# Mutating a minibinder against a bacterial DUF642 protein

The target was a bacterial DUF642 domain-containing protein: MKNYLRTLVIPSLALAGMATAQTTPPELKFEVDRPEIGKPIFEETFEGGLRGHSAYAVEAFERWQVTEGTVNILRSPKQGIGGYLDLGGYTRNPGTFQTRLPLLFLPDTRYEVSFDSFSPNGKSNTAILEIGSRSLRIETHSKSPKRVTGTFTFAEATQARILFRGLGQNNVGVGIDNIRITPVH

The starting design was a 63-residue minibinder: MRRRRREWWRVRVAGRTFMAWARSADDAREIVERALRGEDYEALIESGLLIDIAQLERRMRRR

The site comprised target residues L28 to P35, a group around L104, L106 and P107, and the stretch from E156 to Q159. The binder's first strand paired with the target's backbone at E31 and D33, and its first helix lay against target F30 and V32.

All structures and outcomes here were computed from models of the interface, and none was measured. Each trial was compared with the parent, the best design up to that point.

## Trial 1: E33R

Variant E33R had a predicted affinity similar to the parent's. Glutamate and arginine at this first-helix position both rested against target F30, so the contact seemed indifferent to charge. The parent was kept.

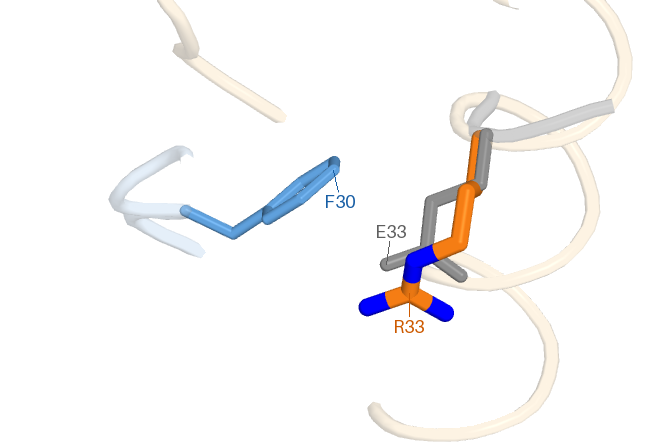
E33R is shown beside target F30, with the old side chain gray, the new one orange and target residues blue. Each close-up shows one of several predicted models, with close polar atoms joined by dashes; the text follows the consensus of the predictions, so the two can differ.

## Trial 2: R10N/R34L

Introducing R10N/R34L decreased predicted affinity. Binder R10, in the first strand, had formed a salt bridge and a backbone hydrogen bond with target D33, whereas binder R34 had no steady contact. Neutral asparagine cannot form that bridge, a possible cause, but the variant could not be placed reliably.

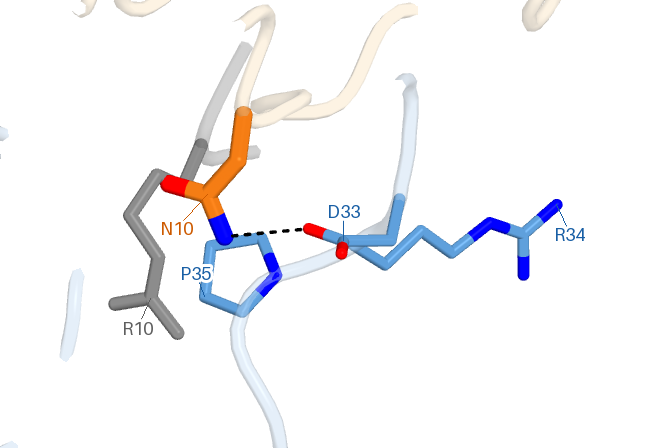
R10N is shown with target D33, R34 and P35.

## Trial 3: W9Q/A25V

W9Q/A25V was predicted to be strongly unfavorable. Binder W9 had covered target V32, D33 and R34, while A25 in the first helix touched target V32. Losing the ring or crowding the alanine's space could each explain the uncertain pose that resulted.

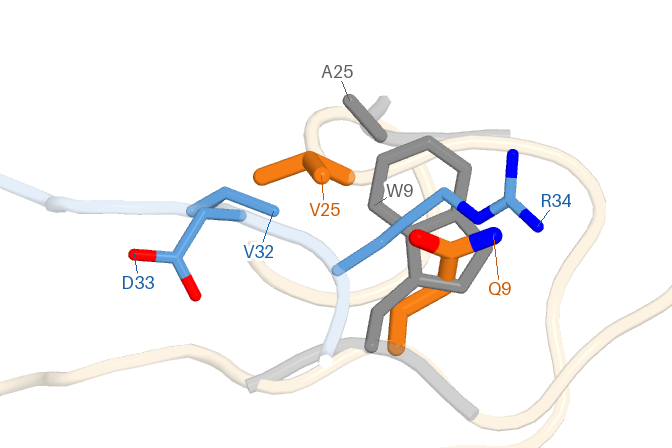
W9Q/A25V is overlaid on the parent's pose near target V32, D33 and R34.

## Trial 4: D27P/E33L

Introduced into the parent, D27P/E33L produced no net change in modelled binding, although the pose shifted. Binder position 27 had no steady contact before or after, and leucine took over glutamate's contact with target F30. The parent stayed.

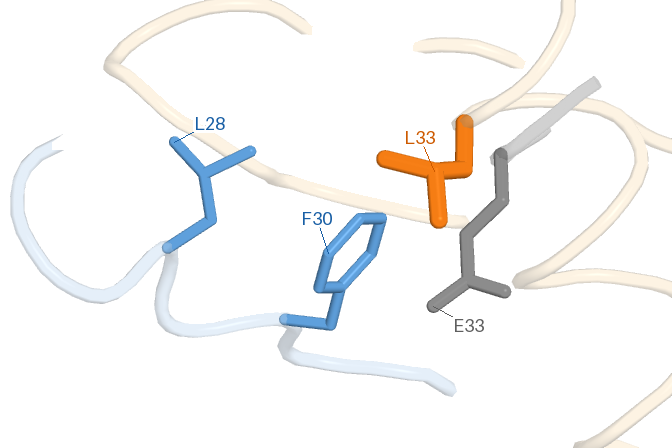
E33L is shown with target L28 and F30.

## Trial 5: W8V/V11N

W8V/V11N, in the first strand, disfavored predicted binding and left the pose in doubt. Binder W8 had lain against target L106 and P107 and hydrogen-bonded to the P107 backbone, while V11 met target F30 and V32. Shrinking one side chain and making the other polar probably weakened this nonpolar packing.

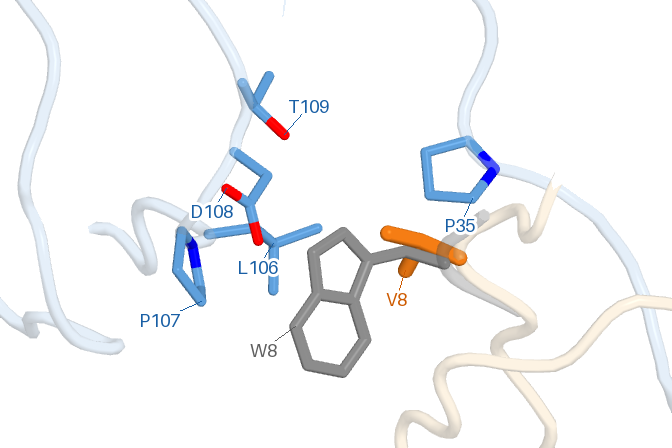
W8V is overlaid on the parent's pose near target L106, P107 and D108.

## Trial 6: A28V/R34G

Variant A28V/R34G had lower predicted affinity and no dependable pose. Binder A28 had only grazed target V32, and binder R34 made no steady contact. The contacts explained little, though both valine and glycine suit a helix less well than the residues they replaced.

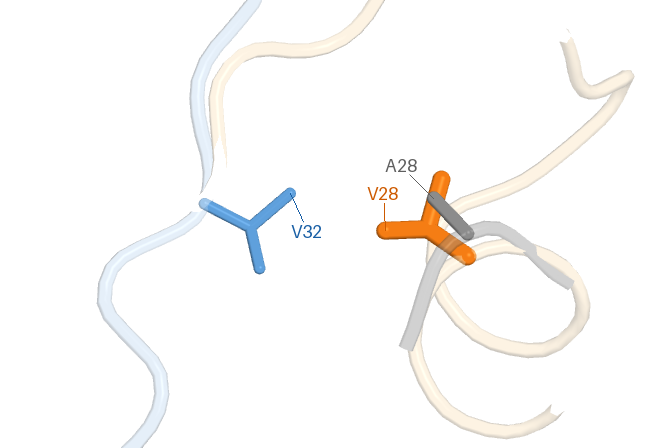
A28V is shown beside target V32.

## Trial 7: R6F/R10H

Introducing R6F/R10H reduced expected affinity, and the binder's placement became uncertain. Binder R6, in a loop, had no steady contact. Histidine is shorter than arginine and mostly uncharged, so it may have given up the bridge to target D33 without compensation.

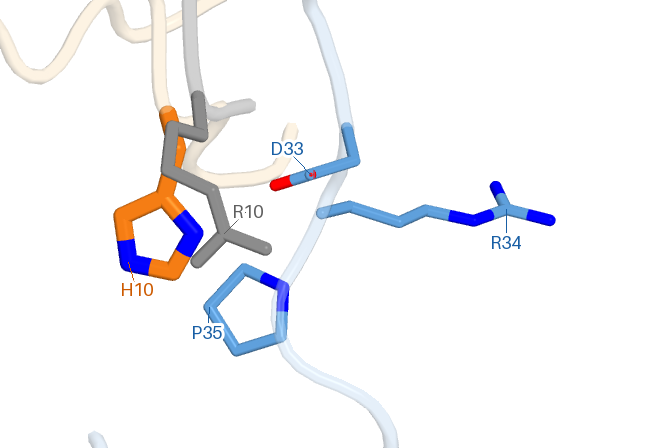
R10H is shown with target D33, R34 and P35.

## Trial 8: W9Y/R10I

W9Y/R10I was predicted to be favorable and became the parent. Binder Y9 kept the contacts with target V32 and R34 but left D33. I10 retained the backbone bond to D33 and exchanged the salt bridge for packing against target P35 and L104. Isoleucine suits strands and nonpolar neighbors, which may explain the gain, though neither mutation was tested alone.

Elsewhere, binder M19 moved from target P35 to L104 and A157, and I53 reached L104. Binder W8 lost its hydrogen bond, and L56 left target Q159.

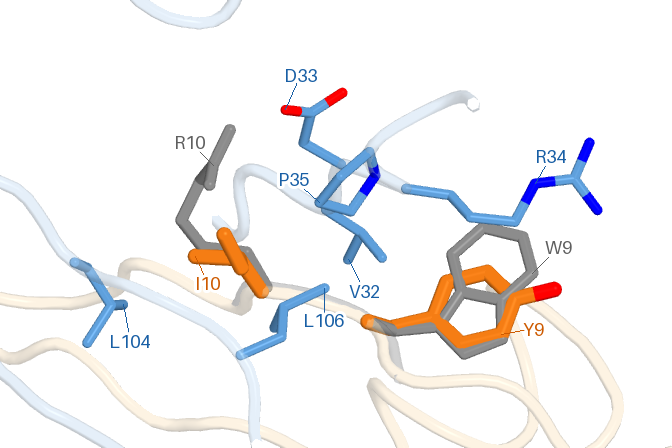
W9Y/R10I is shown near target V32, D33, R34, P35 and L104, with the old binder overlaid on the new pose.

## Trial 9: I10M/R29K

I10M/R29K produced a large loss in predicted binding and shifted the pose. Binder M10 kept the backbone bond but missed target P35 and L104, while K29 met target F30 as arginine had. Binder M19 lost target A157, and I53 lost L104 and Q159. W8's restored hydrogen bond and a new salt bridge from binder R12 to target E31 did not compensate. Since methionine is also nonpolar, shape may have mattered at position 10.

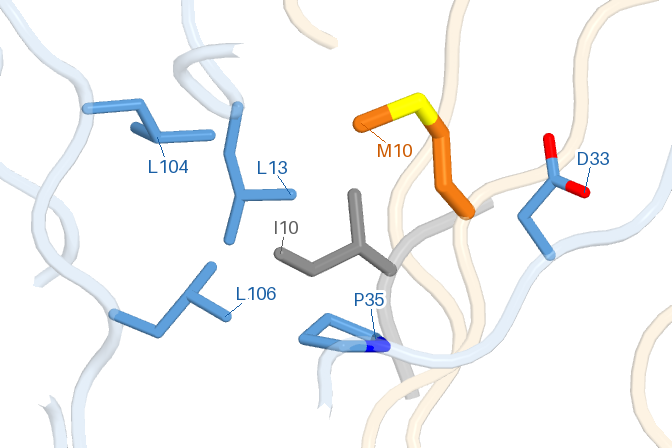
I10M is shown with target D33, P35, L104 and L106.

## Trial 10: A25Y/E57D

A25Y/E57D strongly disfavored modelled binding, leaving no trustworthy pose. Tyrosine may have been too large for binder A25's place against target V32. Binder E57, in the third helix, had hydrogen-bonded to target Q159, which the shorter aspartate might not reach.

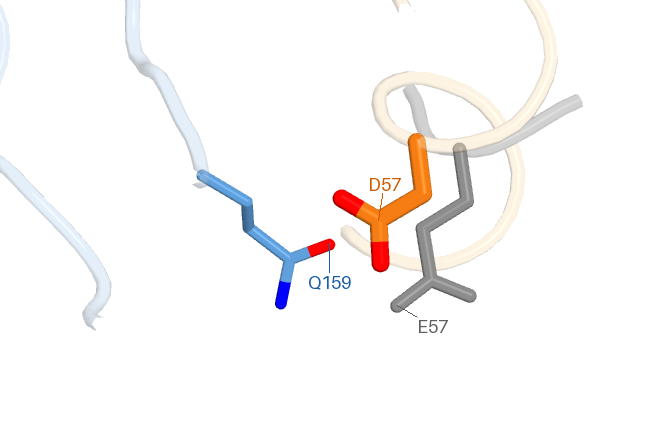
E57D is overlaid on the parent's pose beside target Q159.

## Trial 11: E30K/E33V

Variant E30K/E33V had lower predicted affinity. Binder position 30 remained without a steady contact, and V33 still touched target F30, so the contacts did not account for the loss.

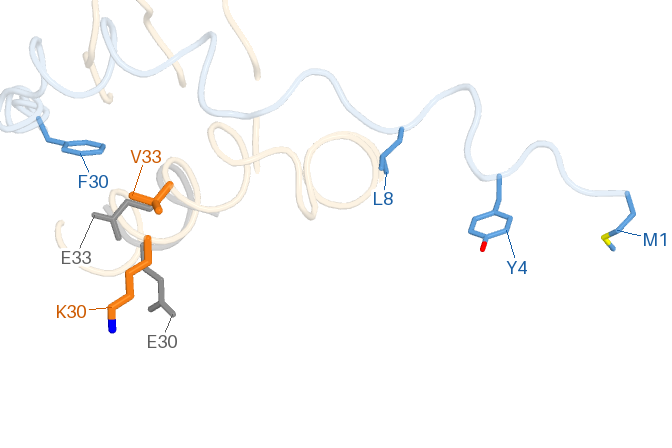
E30K/E33V is shown with target M1, Y4, L8 and F30.

## Trial 12: R12A/A25Q

Introducing R12A/A25Q sharply decreased predicted affinity and made the pose unreliable. Binder R12 had bonded to target E31 through its backbone, which alanine could also do. Every larger residue tried in place of binder A25 had now accompanied a large loss, suggesting little room beside target V32, although each came with another mutation.

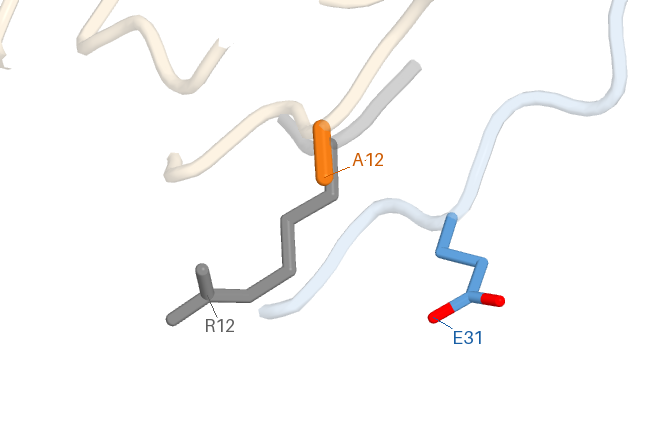
R12A is overlaid on the parent's pose beside target E31.

## Trial 13: M19V

M19V was computed to be favorable and was carried forward. In the binder's second strand, valine kept methionine's contacts with target L104 and L106 but dropped A157, and binder I10 gained L106. The gain belonged to this mutation alone, perhaps because a compact, strand-favoring side chain allowed closer packing around the leucines.

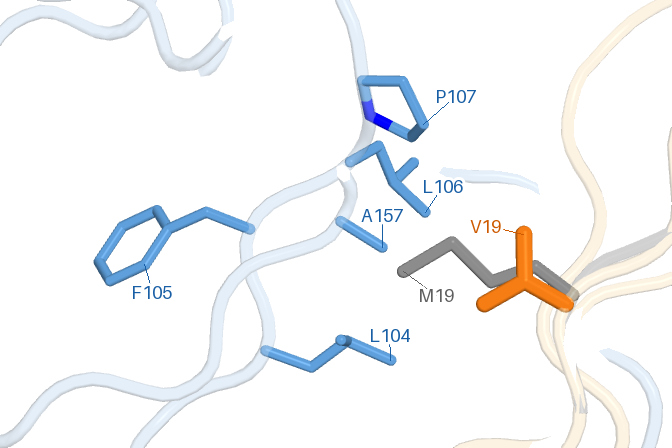
M19V is shown with target L104, L106 and A157.

## Trial 14: V32T/E33W

V32T/E33W produced no net change in predicted binding. Binder T32, similar in shape to valine, still met target F30, and W33 reached target L28 as well as F30. The extra contact brought no evident benefit, and the parent was retained.

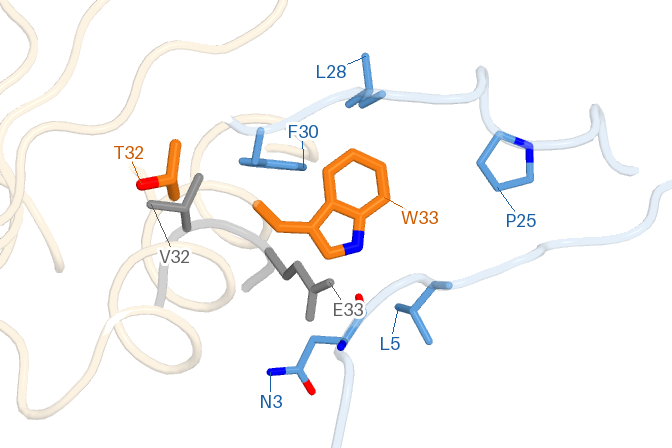
V32T/E33W is shown with target L28 and F30.

## Trial 15: I10R/R29K

I10R/R29K disfavored predicted binding. Binder R10 restored the salt bridge to target D33 and touched L104, but lost P35 and L106, while K29 stayed on target F30. Binder R12 gained a bridge to target E31, and I53 lost L104. Nonpolar packing seemed more valuable than these bridges, although R29K, shared with trial 9, could have contributed to both losses.

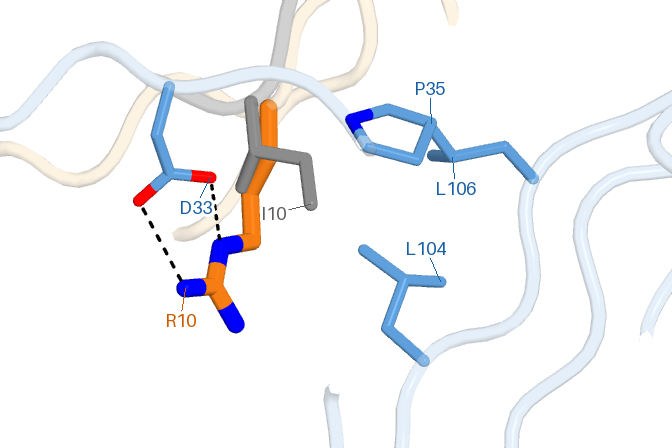
I10R is shown with target D33, P35, L104 and L106.

## Trial 16: E33R/M60R

Variant E33R/M60R had higher predicted affinity and became the parent. Binder M60, in the third helix, had no steady contact, whereas R60 formed a salt bridge with target E156 and a hydrogen bond to the A157 backbone. Binder R33 stayed on target F30, and R29 gained target V32. Because E33R alone had been neutral in an earlier parent, the long, positive side chain at 60 was the likelier cause.

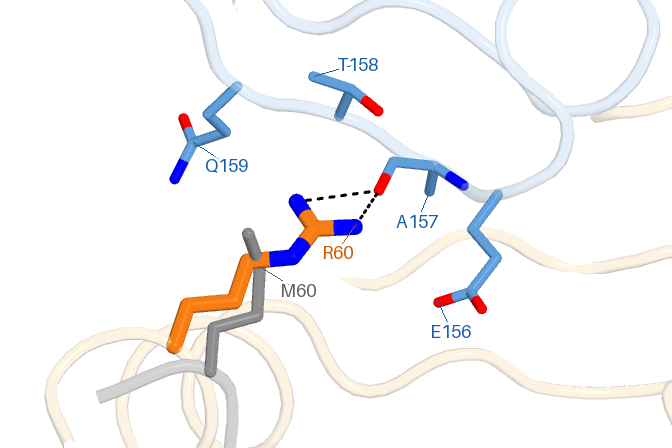
M60R is shown with target E156, A157, T158 and Q159.

## Trial 17: V13F/R29F

Introducing V13F/R29F greatly decreased modelled affinity. Binder F13 met target L28 and F30, as valine had. F29 kept target F30 but exchanged V32 for target R6 and L8, and binder R33 lost F30. Two added rings may have crowded this patch.

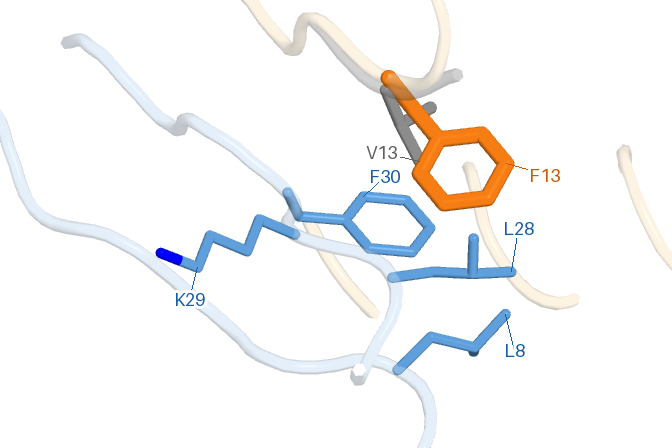
V13F is shown near target L28, K29 and F30, with the old binder overlaid on the new pose.

## The final design

The best design came from trial 16 and carried W9Y/R10I/M19V/E33R/M60R: MRRRRREWYIVRVAGRTFVAWARSADDAREIVRRALRGEDYEALIESGLLIDIAQLERRRRRR

Its predicted binding was far better than the starting design's, and its interface was modelled with confidence.

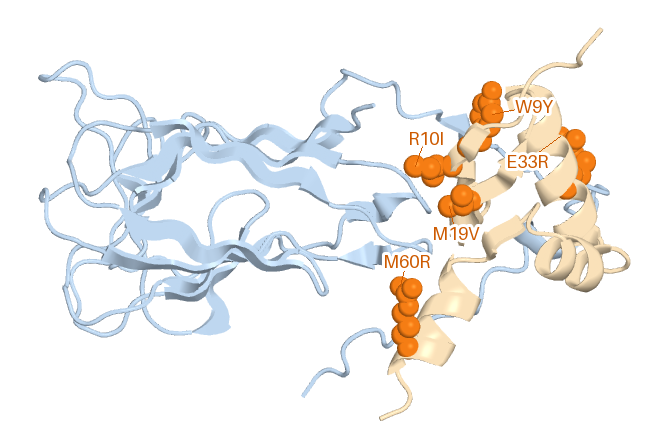
The final complex is shown with the target pale blue, the binder pale orange and the mutated side chains as orange spheres.

## What this target wants from a binder

The predictions favored a strand paired through binder positions 10 and 12 with target D33 and E31, with aromatic residues at 8 and 9 covering target L106, P107, V32 and R34. Branched nonpolar residues, I10 and V19, suited the patch of target P35, L104 and L106. Compact binder residues V11, V13 and A25, together with R29, lay against target F30 and V32. At the edge, binder E7 paired with target R34, and R60 with target E156.

Binder position 33 tolerated varied side chains. With the caution that these mutations came in pairs, the predictions argued against enlarging A25, removing the rings at 8 or 9, making position 11 polar, placing rings at 13 and 29, or trading the packing of I10 for a salt bridge.